# A nanobody against the loop and helix surfaces of a spider glutathione S-transferase

This site on glutathione S-transferase 2 isoform X1 from Parasteatoda tepidariorum posed a problem of mixed chemistry. Aromatic and aliphatic side chains lay among charges and exposed backbone, so a binder had to cover greasy surface without stranding polar groups. Every effect on binding below should be read as a prediction, drawn from structures that were themselves modeled.

Target: MPIDLYMHPMSSPCRAVLITAEQLGIKFNKKIVDVLTGEQFTPEYMKINPQHCVPTINDDGFFLWESRAILKYLVNQYAPNSLLYPKNPKIRATVDRLLYFDIDVLYKAQQEVLYPTISKGETADSEKQEAYKKALEYLEMFLSKTAYVAGNSVTIADYSILASITSTEVC

Starting nanobody, numbered sequentially rather than by an antibody scheme: QVQLQESGGGLVQAGGSLRLSCVASGRIDNGYSHVWFRQAPGKERKFVAAIYGDIIKYAESVKGRFTISRDNAKNTVHLQMNSLKPEDTAVYYCHSANYFTREHYWGKGTQVTVSS

Co-folded model of the target and the binder:
């Protein structure tokens, strides 16, 4: 059976999952969750994901959320020899470190800048803008050393980071 | 922290009207969605209506009878309930959430009882 993907089109983490799945030849049964009007808080969705977020997958009864965990799962389960998530421990650890950089530094800082603009039409304060600028400087430093963020071949870290940096313009 | 307090529930005869209010203790803005849910005894909580900016949604069972609205100056969301039916009997919960900050809050609920 195809994997169910609970998602919303404006979500950059959902885009990371879609990009990775396309590269792996995985097709989803896409199920739109209207997160802007609170659908994720219905009992129906809370049974699927009690943390009420997207993306969420259902792989034949295996429910998983957190886009960066989903990326690893898709490679490990459906393309375990793919260089998108290499098996070499040092390379894999570097990919994992960059996924943590993406969620905790880059995406987090971006969201703190983006929220005042989207919800209030205001510019984020200078501290938040500086934090996002610094996150981008780290990313540029990583890319000054290798063709891709984790080395000389594209990995799931590149797809996750690409989705994050392209979300500032979407709406 | 935002706290939500519902009011306006009570006992009403079928065909009657009630107006529920949900007052937020903290500032809310257009980045928040506001949702009314209801829960009959022994049943799961069910969606009733939502408002987010200019977007308004209703459960099919209440379309044309219920109207959700918001007064940002008073930090208040309303649910006008007309043509009430016994099956509308439930505890009504106010819920407010900001998807981007992941903040979300629940009220304690207000009882609505519609007698036939």
């Amino acid at each position: 059976m195809p994997i169910d993907l609970y998602m919303h089109p404006m979500s950059s983490p959902c885009r990371a999952v879609l990009i990775t799945a396309e590269q792996l030849g995985i097709k989803f049964n896409k199920k739109i969750v209207d997160v802007l009007t609170g659908e994720q808080f219905t009992p129906e969705y809370m049974k699927i994901n009690p943390q009420h977020c997207v993306p969420t997958i259902n792989d034949d009864g295996f429910f998983l959320w957190e886009s960066r965990a989903i990326l690893k799962y898709l490679v490990n389960q459906y393309a375990p020899n793919s260089l998108l998530y290499p098996k070499n421990p040092k390379i894999r650890a570097t990919v994992d470190r960059l996924l943590y950089f993406d969620i905790d530094v880059l995406y987090k800082a971006q969201q703190e800048v983006l929220y005042p603009t989207i919800s209030k039409g205001e510019t984020a304060d200078s501290e938040k803008q500086e934090a996002y600028k610094k996150a981008l400087e780290y990313l540029e430093m990583f890319l000054s050393k290798t063709a891709y963020v984790a080395g000389n071949s594209v990995t799931i870290a590149d797809y996750s980071i690409l989705a994050s940096i392209t979300s500032t313009e979407v709406c | 922290q935002v706290q939500l307090q519902e009011s306006g529930g009570g006992l009403v005869q079928a065909g009657g009207s009630l107006r529920l209010s949900c007052v937020a203790s903290g500032r809310i803005d257009n980045g928040y969605s506001h949702v009314w849910f209801r829960q009959a005894p022994g049943k799961e909580r069910k969606f009733v209506a939502a408002i987010y900016g200019d977007i308004i949604k209703y459960a099919e069972s209440v379309k044309g009878r219920f109207t959700i609205s918001r007064d940002n100056a008073k930090n208040t969301v309303h649910l006008q309930m007309n043509s009430l039916k016994p099956e509308d009997t439930a505890v009504y919960y106010c819920h407010s959430a900001n998807y981007f900050t992941r903040e979300h809050y629940w009220g304690k609920g207000t009882q609505v009882t519609v007698s036939s």

The nanobody initially spanned two main target regions, the D34–K47 stretch and the helix carrying Y115 and I118. Each step altered the reference, meaning the best design up to that point.

## Around target T37 and F41

Step 1, A50L/H95V, changed a CDR2 alanine lying against target T37 and a CDR3 histidine against target F41. Predicted affinity fell sharply, and the starting design remained the reference. The variant could not be placed reliably; leucine may have crowded T37, or valine may have covered F41 poorly.

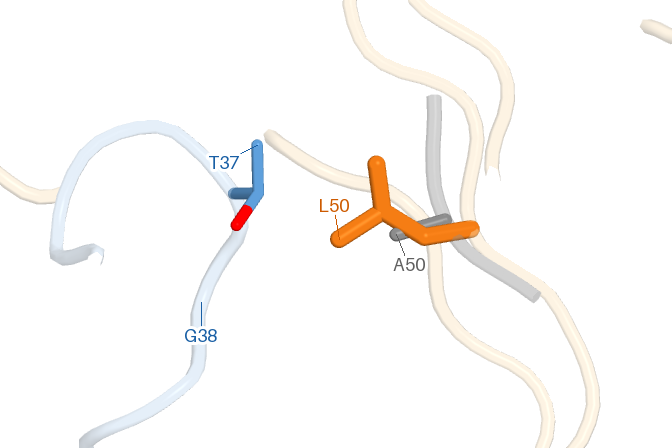
A50L beside target T37 and G38, with the old side chain gray, the new one orange and target residues blue. Here and below, any dashes link polar atoms that lie close in one sampled model; the discussion ignores those that don't recur across predictions.

Step 2 introduced H34M/A97H/H104Y. Binder H34 in CDR1 had no consistent partner, while in CDR3 A97 touched target F41 and H104 touched target F41 and H52. The variant was predicted to bind better and became the reference. H97 hydrogen-bonded to the target's V35 backbone and rested against T37 and F41, and Y104 added a hydrogen bond to target H52. M34 still had no steady contact. Elsewhere, binder S33 bonded to the target's L36 backbone and binder W106 met target F41. Larger rings bearing polar groups plausibly suited this mixed surface, though no substitution was isolated.

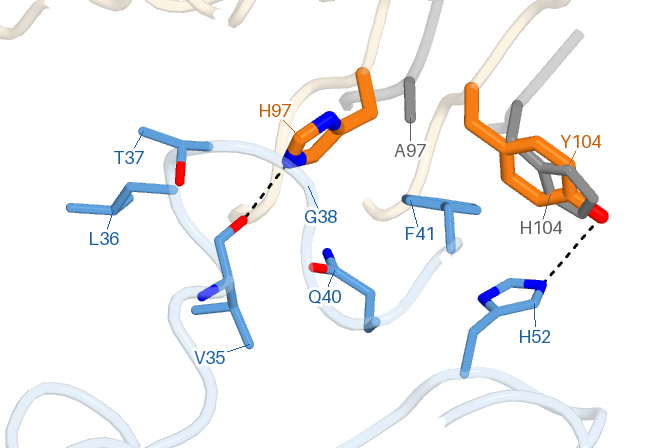
A97H and H104Y with target V35, T37, F41 and H52.

## CDR3 and the target's Y115 helix

In step 3, D29M/F100I/Y104R replaced a CDR1 aspartate beside target K120, a CDR3 phenylalanine against target M10, Y115 and I118, and the tyrosine on target F41 and H52. The result was predicted to bind far worse. No dependable pose emerged, but removing two aromatic rings probably cost hydrophobic coverage.

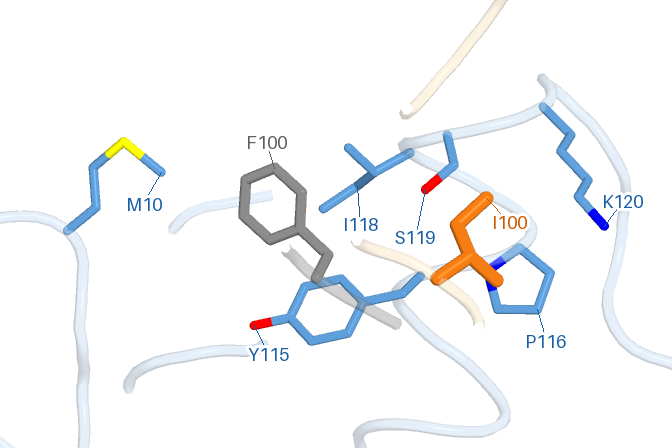
F100I, overlaid on the reference pose, near target M10, Y115 and I118.

Step 4, H97L/Y99G/F100I, lay wholly in CDR3. H97 had bonded to the target's V35 backbone, Y99 had leaned on that valine, and F100 had reached target M10 and the helix. A large fall in predicted affinity followed. The binding geometry was uncertain, and the loss of three rings, including a backbone hydrogen-bond partner, was a likely cause.

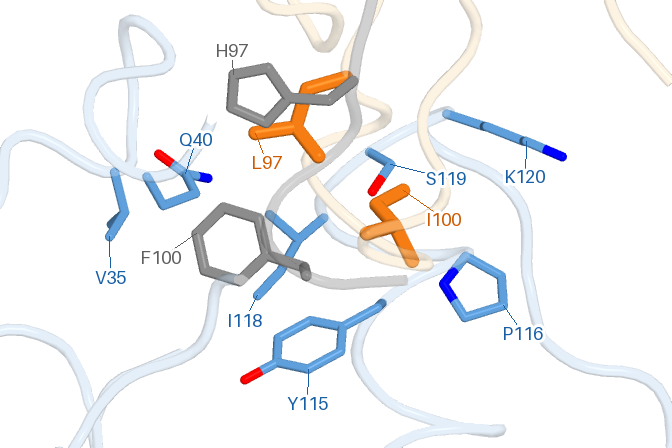
F100I and H97L, overlaid on the reference pose, with target V35, Q40, Y115 and I118.

## Between target L36 and K120

Step 5 made D29E/Y52W, enlarging the residues against target K120 and, in CDR2, target L36. Predicted affinity fell steeply. Both new side chains kept the same partners, so the contacts did not explain the loss.

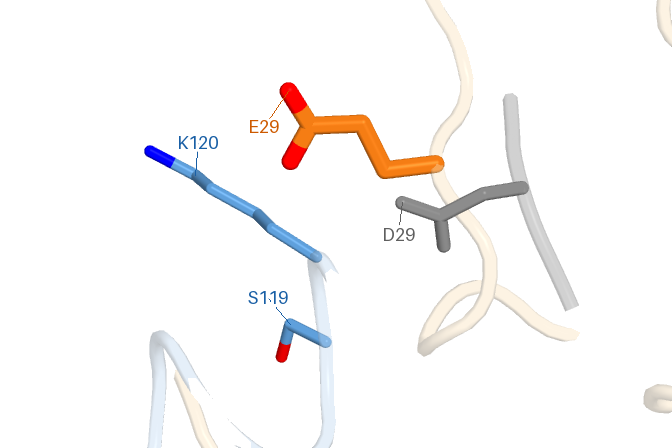
D29E beside target S119 and K120.

Step 6, G31R/S33G, altered CDR1, where G31 grazed target S119 and S33 bonded to the target's L36 backbone. This variant was predicted to bind worse. R31 lay along target S119 and K120 and bonded to the S119 backbone. G33 hardly reached target L36, whose backbone now bonded to binder H97. Losing the serine, or placing arginine beside a lysine, may have outweighed the gains.

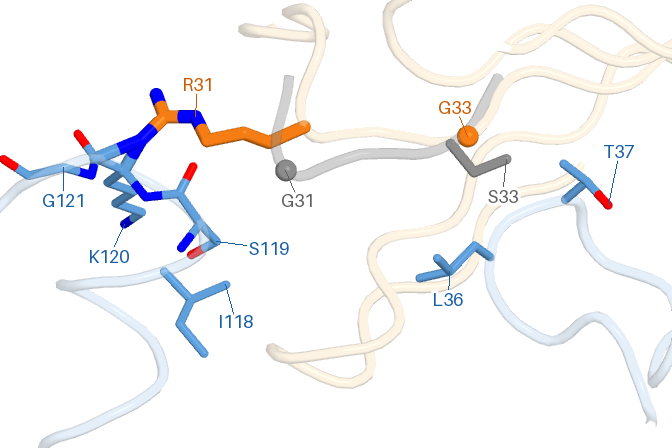
G31R and S33G with target L36, S119 and K120.

Step 7 combined S33G/F100M/Y104F. The serine had bonded to target L36, the phenylalanine had touched target M10, Y115 and I118, and the tyrosine had engaged target F41 and H52. Predicted affinity dropped far below that of the reference. M100 kept target Y115 but traded M10 and I118 for V170 and C171. F104 preserved the packing without the hydrogen bond, and binder H97 again took over the bond to target L36. Either missing hydroxyl, or the missing ring, could have contributed.

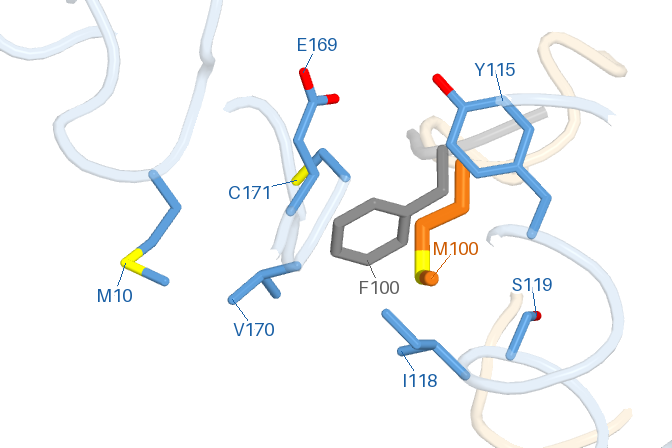
F100M among target M10, Y115, I118, V170 and C171.

With D29T/S33M/N98S, step 8 changed the contact with target K120, the bond to target L36 and a CDR3 asparagine that only brushed target S119. It was predicted to bind much worse, leaving the step 2 design as the reference. No trustworthy complex was obtained; methionine may have been too bulky for the serine's place and could not donate its hydrogen bond.

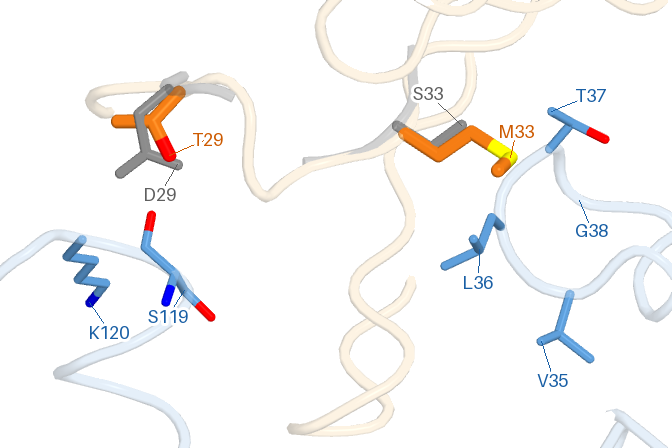
S33M and D29T, overlaid on the reference pose, near target L36, T37, S119 and K120.

## The CDR loops around target I118 and S119

Step 9 was N30S/G31L/G53R. Neither N30 in CDR1 nor G53 in CDR2 had a lasting contact, and G31 only skimmed target S119. Predicted affinity rose, and all three substitutions entered the reference. L31 covered target Y115, I118 and S119, R53 hydrogen-bonded to the target's I118 backbone, and S30 lightly touched target S119. Side chains in place of two glycines probably engaged underused helix surface, although their shares could not be separated.

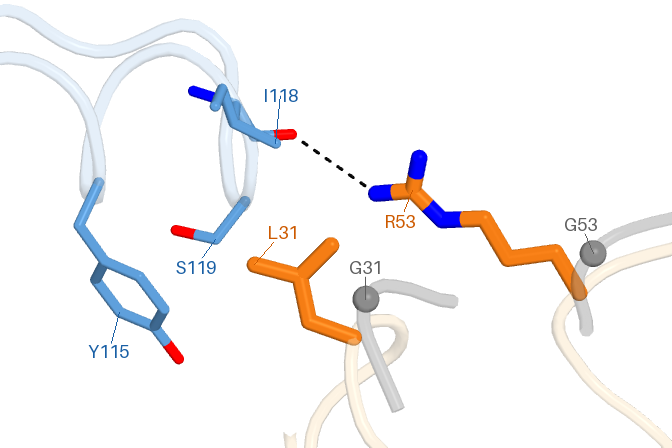
G31L and G53R with target Y115, I118 and S119.

Step 10, L31I/S33A/Y104R, exchanged that helix-facing leucine, the serine bonded to target L36 and the tyrosine against target F41 and H52. The variant was predicted to bind far worse. Its placement was unreliable. As in step 3, arginine may have been a poor substitute for a ring beside F41, but the other changes could also have been responsible.

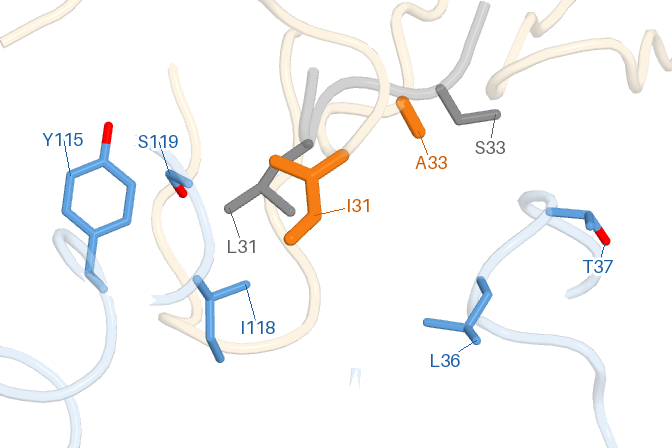
L31I and S33A with target L36, Y115, I118 and S119.

Step 11 made D29I/Y52L/N98F. In this reference, D29 and N98 both hydrogen-bonded to target Y115, and Y52 touched target L36. There was a large drop in predicted affinity. I29 had no stable partner, L52 retained target L36, and F98 lay on target I118 and S119. Binder L31 and F100 lost target Y115, and R53 lost its backbone bond. A new salt bridge from binder K46 to target E44 and a contact from Y99 to target V54 apparently could not offset the disruption along the helix.

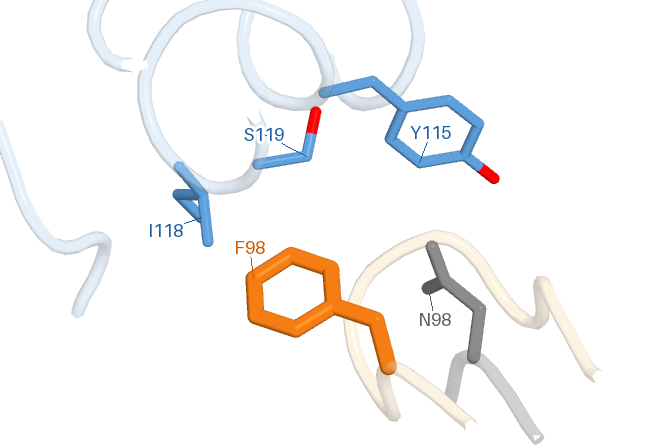
N98F beside target Y115, I118 and S119.

## Across the target's D34–T37 loop and Y115 helix

In step 12, K57Q/H95Y replaced a CDR2 lysine that formed a salt bridge with target D34 and touched T37, along with the histidine on target F41. Predicted affinity fell heavily. Without a credible pose, the lost charge pair and crowding at F41 remained only possible explanations.

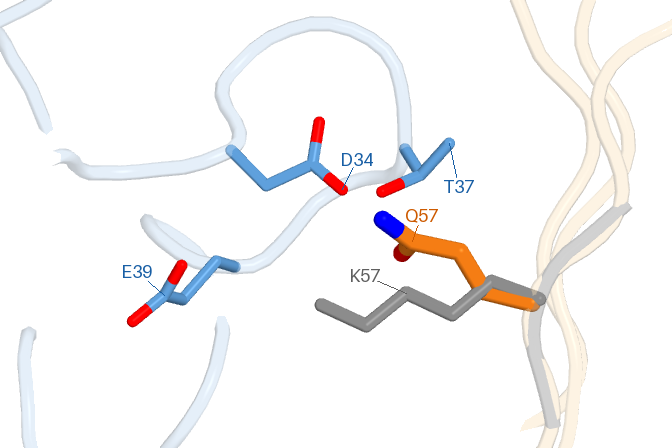
K57Q, overlaid on the reference pose, near target D34, T37 and E39.

Step 13, Y52H/F100W, swapped the ring against target L36 and the ring against target M10, Y115 and I118. The pair was predicted to bind better and was carried into the reference. Binder H52 stayed on target L36, while W100 kept target Y115 and I118 and reached L36 instead of M10. The broader indole may have bridged loop and helix, perhaps helped by the smaller ring at binder position 52.

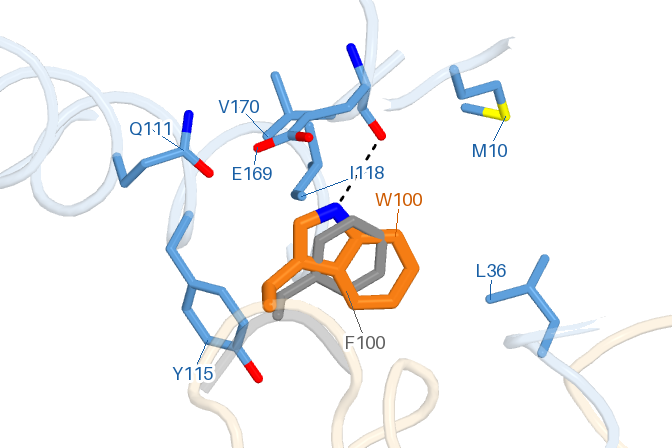
F100W among target M10, L36, Y115 and I118.

Step 14 introduced D29N/R102Y, where D29 had bonded to target Y115 and CDR3 R102 had scarcely met target E66. Predicted affinity fell by a wide margin. N29 bonded to the target's S119 backbone instead, and Y102 just grazed target Y107. Binder L31 lost its packing with target Y115, N98 its bond to that tyrosine, and R53 its bond to target I118. The resemblance to step 11 suggested that D29 helped organize these contacts.

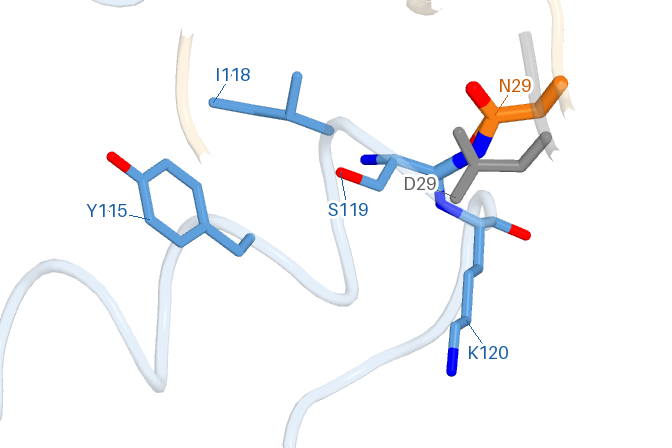
D29N with target Y115, I118, S119 and K120.

Step 15, K57S/H95V, changed the lysine paired with target D34 and the histidine against target F41. This design was predicted to bind much worse. It had no well-defined pose, and the shorter side chains plausibly gave up both the salt bridge and ring packing.

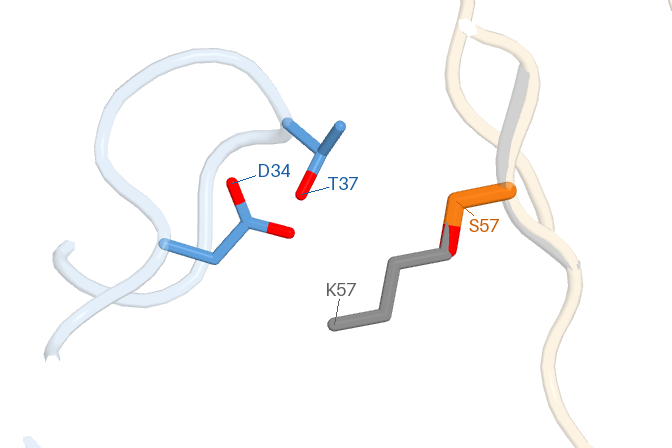
K57S, overlaid on the reference pose, beside target D34 and T37.

## The whole interface

The step 13 design was the best overall and was predicted to bind far better than the start. It carried N30S/G31L/H34M/Y52H/G53R/A97H/F100W/H104Y, and its interface was modeled with confidence.

Final nanobody: QVQLQESGGGLVQAGGSLRLSCVASGRIDSLYSMVWFRQAPGKERKFVAAIHRDIIKYAESVKGRFTISRDNAKNTVHLQMNSLKPEDTAVYYCHSHNYWTREYYWGKGTQVTVSS

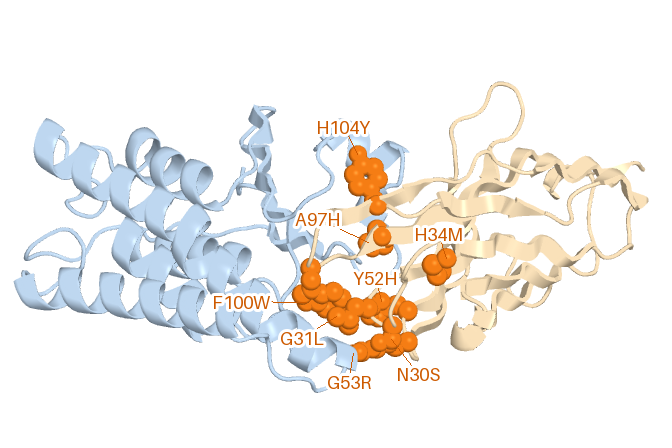
The final complex, with the target pale blue, the binder pale orange and side chains differing from the start as orange spheres.

The predictions favored rings around target F41, supplied by binder F37, H95, H97, Y104 and W106. Along the target's D34–T37 loop, they favored backbone hydrogen bonds from binder S33 and H97, a positive K57 opposite target D34, and rings at binder positions 52 and 99. At the helix, the preferred combination was an aliphatic L31, a broad aromatic W100, an R53 reaching the backbone, and D29 and N98 as polar partners for target Y115.

The predictions disfavored combinations that replaced binder D29, S33, K57 or H95, enlarged A50, made position 100 non-aromatic or put arginine at 104. Even conservative substitutions at position 29 accompanied large predicted losses. Because every step combined substitutions, these positional preferences remained inferences, but together they favored adding hydrophobic coverage while keeping the target's polar groups paired.